# Interface replacements in a nanobody against a DUF2087 protein

The target is a DUF2087 domain-containing protein from Eubacteriales.

Target sequence: MEGSPRMINIIKFVNARRQVIFIPSKNRVKLPVLQYLAAKTEPERDYTEREVTALLSGWLSGPDPDVARRLLIDEGLLARTIDGARYWRRPFDENWSIH

Starting nanobody, numbered sequentially: DVQLVESGGGLVQAGGSLGLSCAASGTTFSAAIVGWYRQAPGKQREMVATSISVSTTNYADSAKGRFTISRDNAKNTVYLQMNSLKPEDTAVYYCNYLLYLSRRSREQYWGQGTQVTVSS

Here is the predicted structure of the unmutated complex.
């Protein structure tokens, strides 16, 4: 891992069942929380919008899965086709931990 | 149909600054990889900066430390802030929009370009 950044502890943003209960607004902590969610997708798998939203819904307790999906696209953690038919995970260096 | 409109070009003295913008219509901007390219007379078009996402950007060596690409997905607009301009930055600047048709297939769109001229 080039330039090994400090891992960001996201424990405050997940519940005991490891679901995200809050997506923070500050980038330093927002990006790691979103990376955690993106990491729940299977690498090398294409998802429909419904499929990826359902997956996200299972890892969220409170936040809107449609909003989370859009944030994942905005941050480039997911990519999608122009017509919205398919979503997939883009590579990223994980920067989160849970202690 | 995707349409791209650049603005902000002009004449500036060496050492000066310019901000370029490119507004997109006809598609969802946040799903695109966007960028700025330039073409000087007698040279091939070259990448200046790209934005894969709001957080992930790449710069040509000639632009690093002087230019900043940014995007506002809500306004479907990409920006290029150019500081410490040099005469060699003189070129037509083009915005570029790269959209996925599939995981492995992409389509590019180009603006008409805006002239930047840096006088010594």
């Amino acid at each position: 891992m080039e330039g090994s950044p400090r891992m960001i502890n996201i424990i405050k943003f997940v519940n005991a069942r490891r679901q995200v209960i809050f997506i923070p607004s500050k980038n330093r902590v927002k990006l790691p929380v979103l990376q955690y969610l993106a990491a729940k997708t299977e690498p090398e798998r294409d998802y429909t919008e419904r499929e990826v939203t359902a997956l996200l819904s299972g890892w969220l307790s409170g936040p809107d899965p449609d909003v989370a999906r859009r944030l994942l696209i905005d941050e480039g953690l997911l990519a999608r086709t122009i017509d919205g038919a398919r979503y997939w995970r883009r590579p990223f260096d994980e920067n989160w931990s849970i202690h | 149909d995707v349409q791209l409109v650049e603005s902000g070009g002009g004449l500036v003295q060496a050492g000066g600054s310019l901000g370029l913008s490119c507004a997109a219509s006809g598609t969802t901007f946040s799903a695109a990889i966007v960028g700025w390219y330039r073409q000087a007379p007698g040279k091939q078009r070259e990448m200046v900066a790209t934005s894969i996402s709001v957080s992930t950007t790449n710069y040509a060596d000639s632009a690093k430390g002087r230019f900043t690409i940014s995007r506002d997905n809500a306004k479907n607009t990409v920006y290029l802030q150019m500081n410490s301009l040099k005469p060699e930055d003189t070129a037509v600047y083009y915005c570029n929009y790269l959209l996925y048709l599939s995981r492995r297939s992409r389509e590019q769109y180009w603006g008409q370009g805006t002239q930047v001229t840096v006088s010594s």

All structures and binding effects described here are computed, not measured.

## CDR3 and the neighbouring loops

Round 1 changes binder leucine 99 to valine and leucine 101 to valine. In CDR3, Leu99 rests against target Ile82, while Leu101 grazes target Thr81 and Ile82. The computed verdict is beneficial, and the variant becomes the template for further replacements. Val99 still meets Ile82, and Val101 only brushes Thr81. Shorter hydrophobic side chains seem sufficient beside this target loop, although the contacts do not explain the gain.

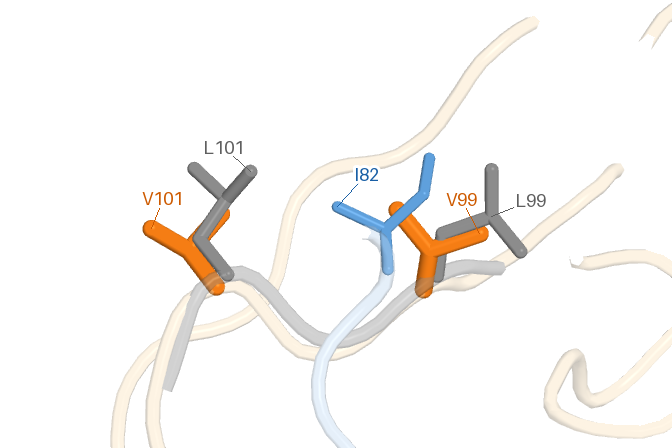
Leucine 99 to valine and leucine 101 to valine, with old side chains gray, new ones orange and target Ile82 blue. The close-ups each come from a single predicted structure, whose polar contacts are dashed; the description keeps to bonds found in a majority of the models.

Round 2 changes threonine 28 to isoleucine, serine 53 to valine and valine 99 to isoleucine. Thr28 in CDR1 and Val99 touch target Ile82; Ser53 in CDR2 hydrogen-bonds to the backbone of target Glu75. Given these replacements, predicted binding is greatly diminished. Ile99 keeps its contact, Ile28 has no stable partner, and Val53 lies against target Glu75 and Gly76 without the bond. Binder Val54 and Asn73 lose their hydrogen bonds to target Asp74, suggesting that CDR2 is unseated.

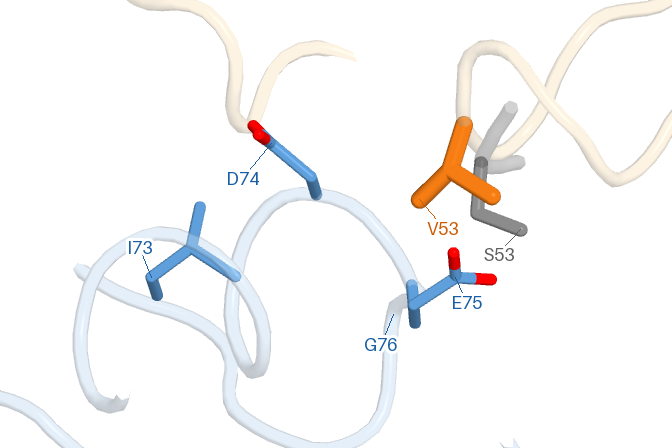
Serine 53 to valine, beside target Ile73, Asp74, Glu75 and Gly76.

Round 3 changes tyrosine 100 to tryptophan and arginine 103 to valine in CDR3. Tyr100 covers target Ala79 and Trp88 and forms a main-chain hydrogen bond with Ile82. Arg103 makes a salt bridge with target Asp46, bonds to the Arg45 backbone and leans on Trp88. In the prediction, this variant looks like a much worse binder than the template. Trp100 additionally reaches target Arg90, and Val103 touches target Asp46, Arg86 and Trp88. These contacts probably cannot replace arginine's polar bonds, and binder Ser53 also loses its hydrogen bond.

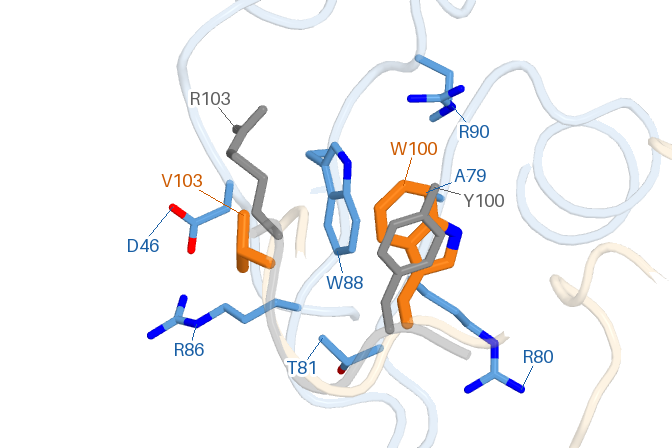
Tyrosine 100 to tryptophan and arginine 103 to valine, with target Asp46, Ala79, Trp88 and Arg90.

Round 4 changes threonine 28 to lysine, serine 30 to histidine and serine 102 to isoleucine. Thr28 contacts target Ile82, Ser30 skims target Ile73 and Asp74, and Ser102 skims target Thr81 and Trp88. With these replacements, the nanobody is expected to bind far less tightly. His30 meets target Arg80, while Lys28 and Ile102 make only marginal contact. Binder Ala31 leaves Arg80, and CDR2 loses interactions with target Glu75, so the added bulk may shift the binder.

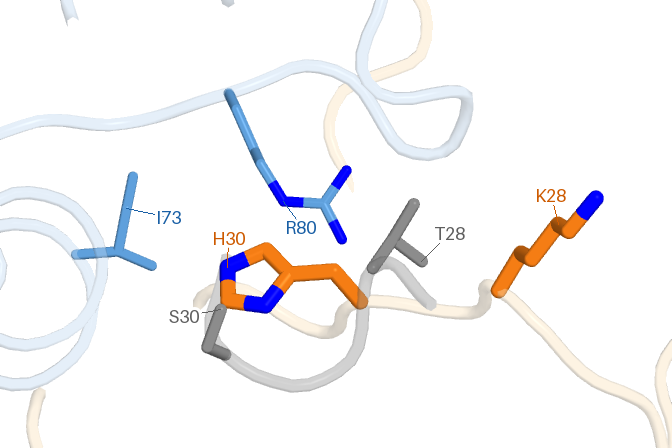
Serine 30 to histidine and threonine 28 to lysine near target Ile73 and Arg80, with the old binder overlaid on the new pose.

Round 5 changes serine 53 to threonine, serine 55 to leucine and valine 101 to lysine. Both serines hydrogen-bond to target Glu75, and Val101 brushes target Thr81. Modelled binding suffers. Thr53 sits against target Asp74 and Glu75, while Leu55 and Lys101 hardly engage. Both serine bonds disappear, as does the main-chain bond of binder Val54, suggesting that this acidic patch needs well-placed polar partners.

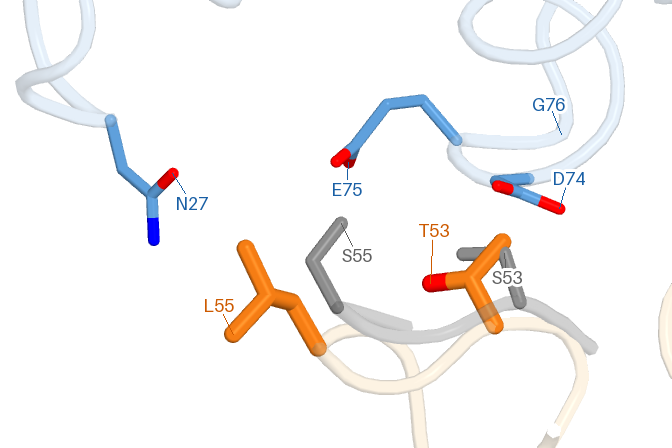
Serine 53 to threonine and serine 55 to leucine, with target Asn27, Asp74 and Glu75.

Round 6 changes serine 30 to alanine and arginine 103 to tyrosine. Ser30 lightly touches target Ile73 and Asp74, whereas Arg103 engages target Arg45, Asp46 and Trp88. By the prediction, the variant probably binds less strongly. Ala30 stays peripheral; Tyr103 contacts arginine's former partners and bonds to the backbone of target Glu44. Binder Arg104 gains a salt bridge to Glu44, but this apparently fails to offset losing the Asp46 bridge and the contact of binder Val54 with target Glu75.

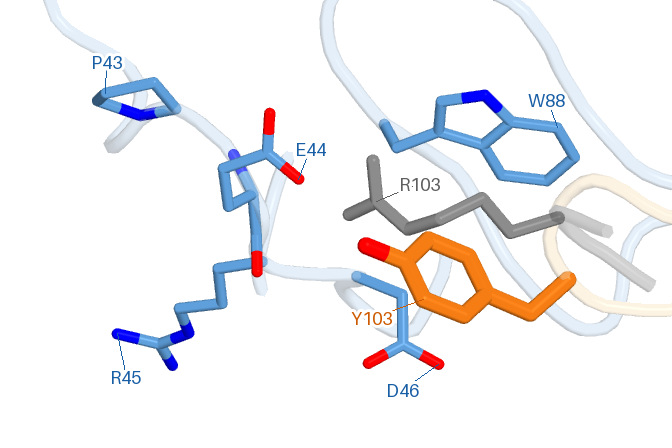
Arginine 103 to tyrosine, with target Glu44, Arg45, Asp46 and Trp88.

## The target helix and the surface around Trp88

Round 7 changes serine 30 to tyrosine, alanine 31 to glycine and serine 53 to alanine. Ser30 grazes the target helix at Ile73 and Asp74, Ala31 touches target Arg80, and Ser53 bonds to target Glu75. The combination is computed to be beneficial and becomes the template. Tyr30 lies across target Arg70, Ile73 and Arg80, and its backbone bonds to Arg80. Gly31 just reaches Ile73, and Ala53 touches Glu75 without a hydrogen bond. The ring plausibly fills unused surface while glycine makes room, but their contributions are not separated.

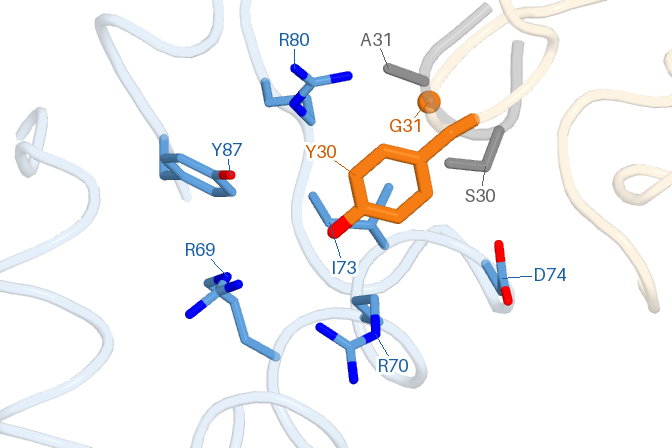
Serine 30 to tyrosine and alanine 31 to glycine, with target Arg70, Ile73, Asp74 and Arg80.

Round 8 changes serine 55 to isoleucine and valine 99 to isoleucine. Ser55 hydrogen-bonds to target Glu75, and Val99 rests on target Ile82. Given this pair, the expectation is diminished binding. Ile99 retains its partner, while Ile55 touches target Asn27 and Glu75 but has no hydroxyl to offer them. That missing bond may explain the decline, together with the lost backbone bond from binder Tyr30 to target Arg80.

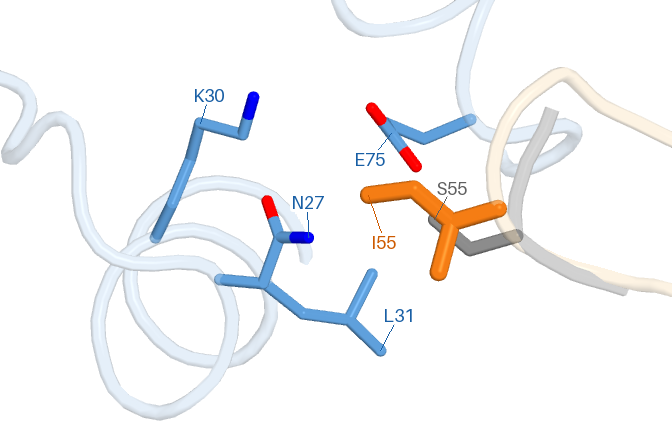
Serine 55 to isoleucine, with target Asn27, Lys30, Leu31 and Glu75.

Round 9 changes glycine 31 to isoleucine, valine 54 to threonine and tyrosine 100 to serine. Gly31 skims target Ile73, Val54 shares a main-chain bond with target Asp74, and Tyr100 covers target Ala79 and Trp88. As modelled, the variant looks like a worse binder than the template. Ile31 reaches target Ile73, Arg80 and Ile82, but binder Tyr30 stops resting on Arg80 and bonds to it differently. Thr54 loses the main-chain bond and Ser100 loses Ala79, which likely outweighs the added contact.

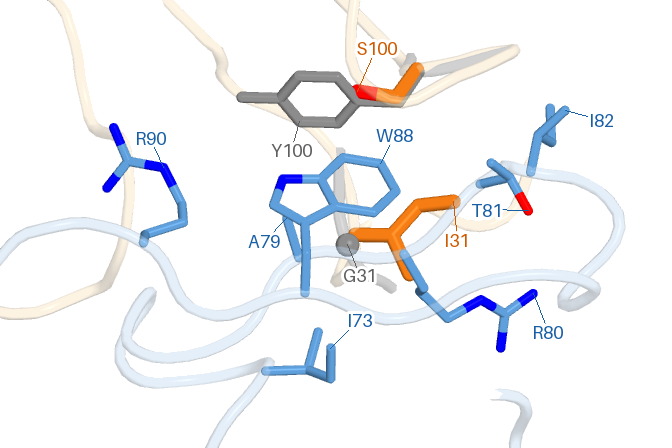
Tyrosine 100 to serine and glycine 31 to isoleucine, with target Ile73, Ala79, Arg80, Ile82 and Trp88.

Round 10 changes threonine 28 to arginine and arginine 103 to isoleucine. Thr28 now only grazes target Ile82, while Arg103 bonds to target Arg45 and Asp46. With these replacements, the nanobody is expected to bind much less tightly. Arg28 scarcely reaches target Arg80, and binder Tyr30 loses its backbone bond there. Ile103 contacts target Asp46, Arg86 and Trp88 but, like valine, presumably leaves the aspartate's charge unsatisfied.

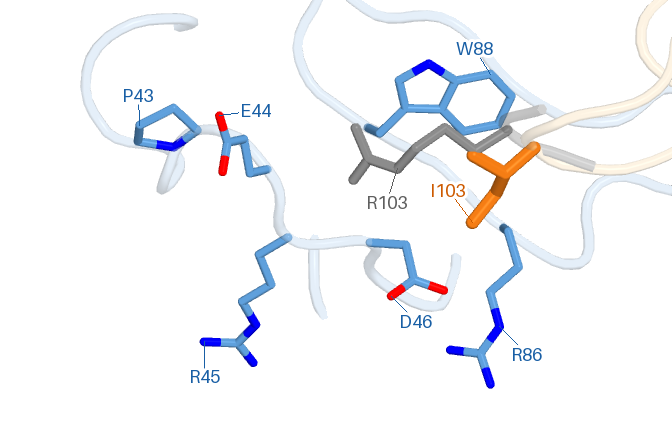
Arginine 103 to isoleucine, with target Arg45, Asp46, Arg86 and Trp88.

Round 11 changes glycine 31 to glutamate and arginine 103 to lysine. Gly31 brushes target Ile73, and Arg103 spans target Arg45, Asp46 and Trp88. Predicted binding suffers severely. Glu31 meets target Arg80 without a salt bridge, binder Tyr30 loses its Ile73 contact and backbone bond, and Lys103 keeps only Trp88. Positive charge alone may not substitute for arginine's branched hydrogen-bonding tip, although the disturbance in CDR1 could also account for the loss.

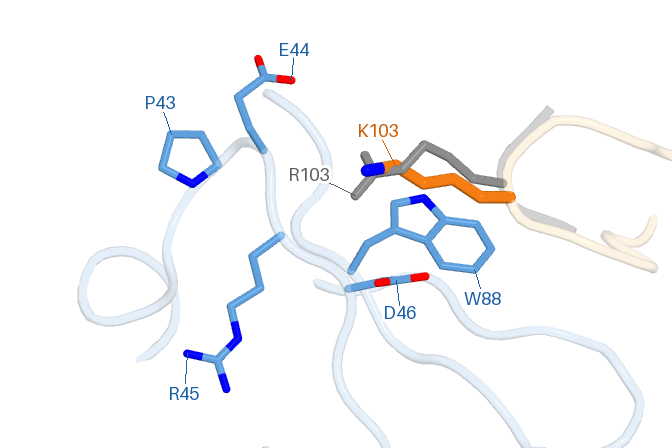
Arginine 103 to lysine, with target Arg45, Asp46 and Trp88.

Round 12 changes tyrosine 100 to glutamine and serine 102 to asparagine. Tyr100 engages target Ala79, Ile82 and Trp88, while Ser102 lies at the fringe of target Thr81 and Trp88. By computation, the variant probably binds far less strongly. No reliable placement on the target emerges, so new contacts cannot be assigned. Removal of the aromatic ring is one possible cause.

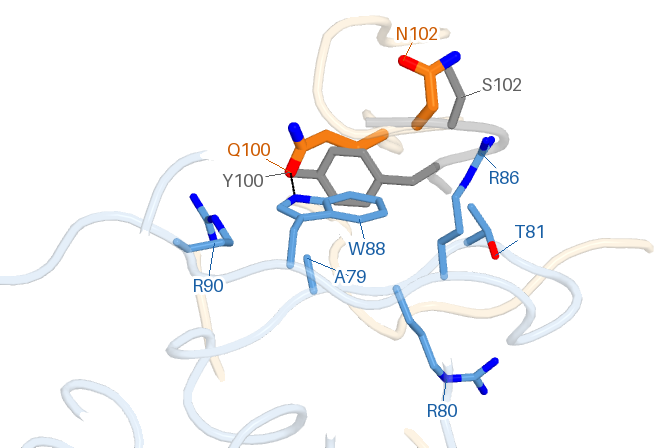
Tyrosine 100 to glutamine and serine 102 to asparagine, with target Ala79, Thr81 and Trp88.

## The interface rim and the CDR2 and CDR3 contacts

Round 13 changes isoleucine 52 to valine and valine 54 to isoleucine in CDR2. Ile52 grazes target Arg90, and Val54 rests on target Asp74 and bonds to its backbone. The computed verdict is essentially inconsequential, and the template is retained. Both new residues reproduce the old contacts, probably because these conservative replacements leave the main chain in place.

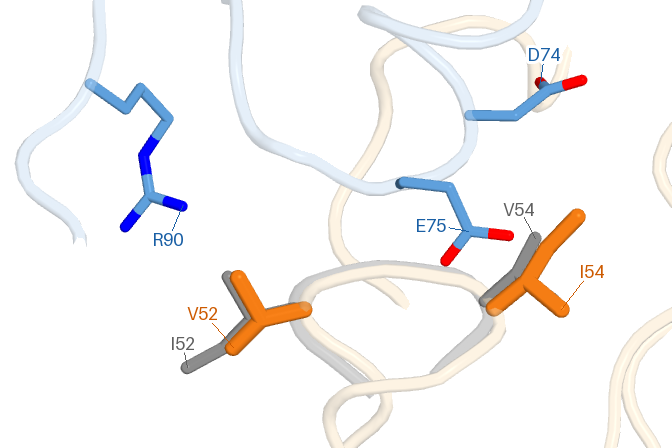
Valine 54 to isoleucine and isoleucine 52 to valine, with target Asp74, Glu75 and Arg90.

Round 14 changes isoleucine 33 to threonine in CDR1 and tyrosine 97 to glutamate in CDR3. Ile33 has no persistent target contact, and Tyr97 only skims target Ile82. Given these replacements, predicted binding is improved, and both enter the template. Neither new residue contacts the target consistently, but binder Ser55 gains a backbone hydrogen bond to target Glu75. Direct contacts do not explain the result; an effect on loop positioning is possible.

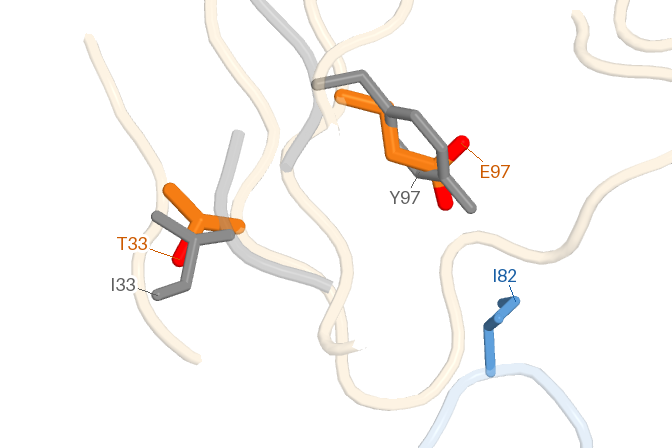
Tyrosine 97 to glutamate and isoleucine 33 to threonine, with target Ile82.

Round 15 changes valine 54 to lysine and valine 99 to threonine. The valines lie against target Asp74 and Ile82, respectively. The modelled variant looks like a poorer binder than the template. Lys54 keeps the main-chain bond but sits near target Lys30, and Thr99 still meets Ile82. Charge repulsion and a polar group against a hydrophobic partner may both contribute, even though binder Tyr30 gains contact with Asp74.

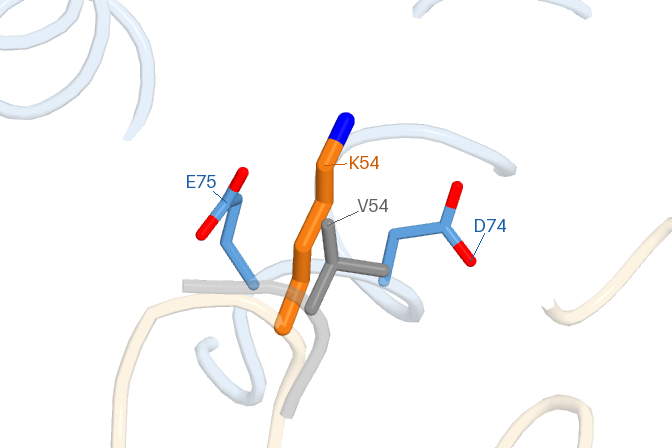
Valine 54 to lysine, with target Asp74 and Glu75.

Round 16 changes serine 55 to asparagine, valine 99 to leucine and arginine 103 to phenylalanine. Ser55 bonds to target Asn27 and Glu75, Val99 touches target Ile82, and Arg103 engages target Asp46 and Trp88. With this set, the nanobody is expected to bind far less tightly. The predicted complex is too uncertain to interpret, although phenylalanine's inability to form the salt bridge is a plausible factor.

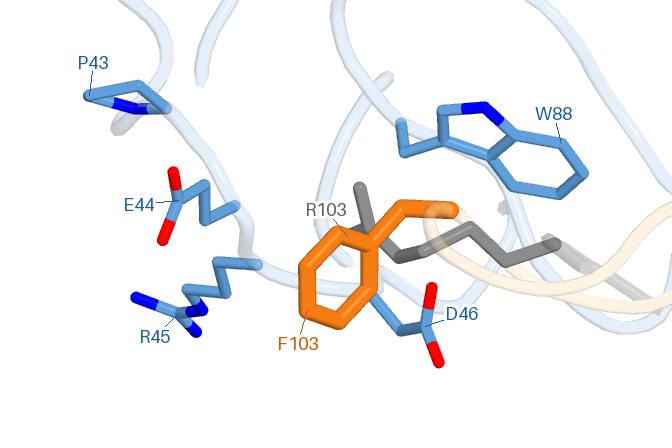
Arginine 103 to phenylalanine, with target Arg45, Asp46 and Trp88.

Round 17 changes serine 55 to lysine and tyrosine 100 to isoleucine. Ser55 links target Asn27 and Glu75, and Tyr100 covers target Ala79 and Trp88. According to the prediction, the variant probably binds much less strongly. Lys55 merely touches Asn27 and forms no salt bridge with Glu75. Ile100 keeps its main-chain bond and contacts target Arg80, Thr81 and Trp88, but leaves Ala79. Losing both the serine's bonds and the ring's fit is the likely cost.

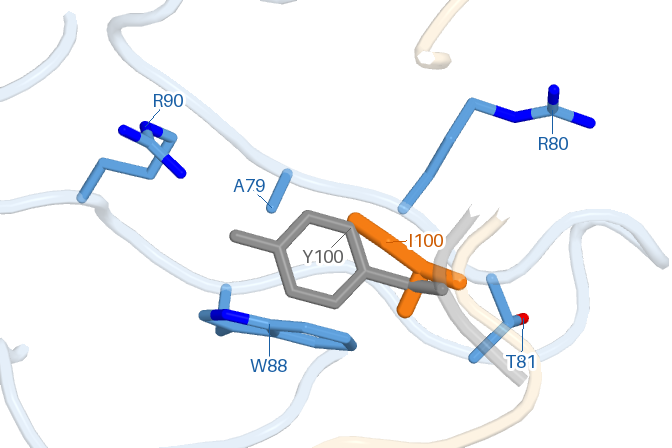
Tyrosine 100 to isoleucine, with target Ala79, Arg80, Thr81 and Trp88.

## The whole interface

The best design is the round 14 template, which also carries the replacements from rounds 1 and 7. It is predicted to bind far better than the starting nanobody, with a confidently modelled interface.

Final sequence: DVQLVESGGGLVQAGGSLGLSCAASGTTFYGATVGWYRQAPGKQREMVATSIAVSTTNYADSAKGRFTISRDNAKNTVYLQMNSLKPEDTAVYYCNELVYVSRRSREQYWGQGTQVTVSS

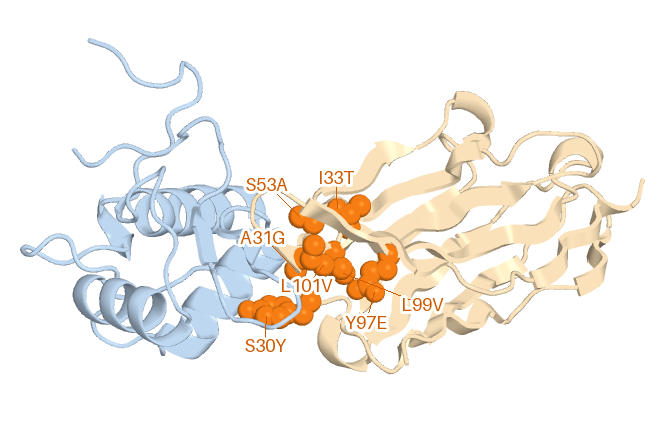
The final complex, with the target pale blue, the binder pale orange and side chains that differ from the start as orange spheres.

Because every round combines replacements, preferences at single positions are inferences. In CDR3, the predictions favor arginine at 103 for target Asp46 and Trp88, tyrosine at 100 over target Ala79 and Trp88, and a compact valine at 99 against target Ile82. In CDR1, they favor tyrosine at 30 across target Arg70, Ile73 and Arg80, with glycine beside it. In CDR2, they favor a small residue at 53, valine or isoleucine at 54, and serine at 55 to bond with target Asn27 and Glu75. Binder Thr33 and Glu97 appear helpful as a pair, perhaps indirectly.

The predictions disfavor combinations that replace binder Arg103, Tyr100 or Ser55, add bulk at 28, 31 or 53, or put a positive charge at 54. They also favor preserving the hydrogen bonds to target Asp74 from the binder's main chain at 54 and from framework Asn73.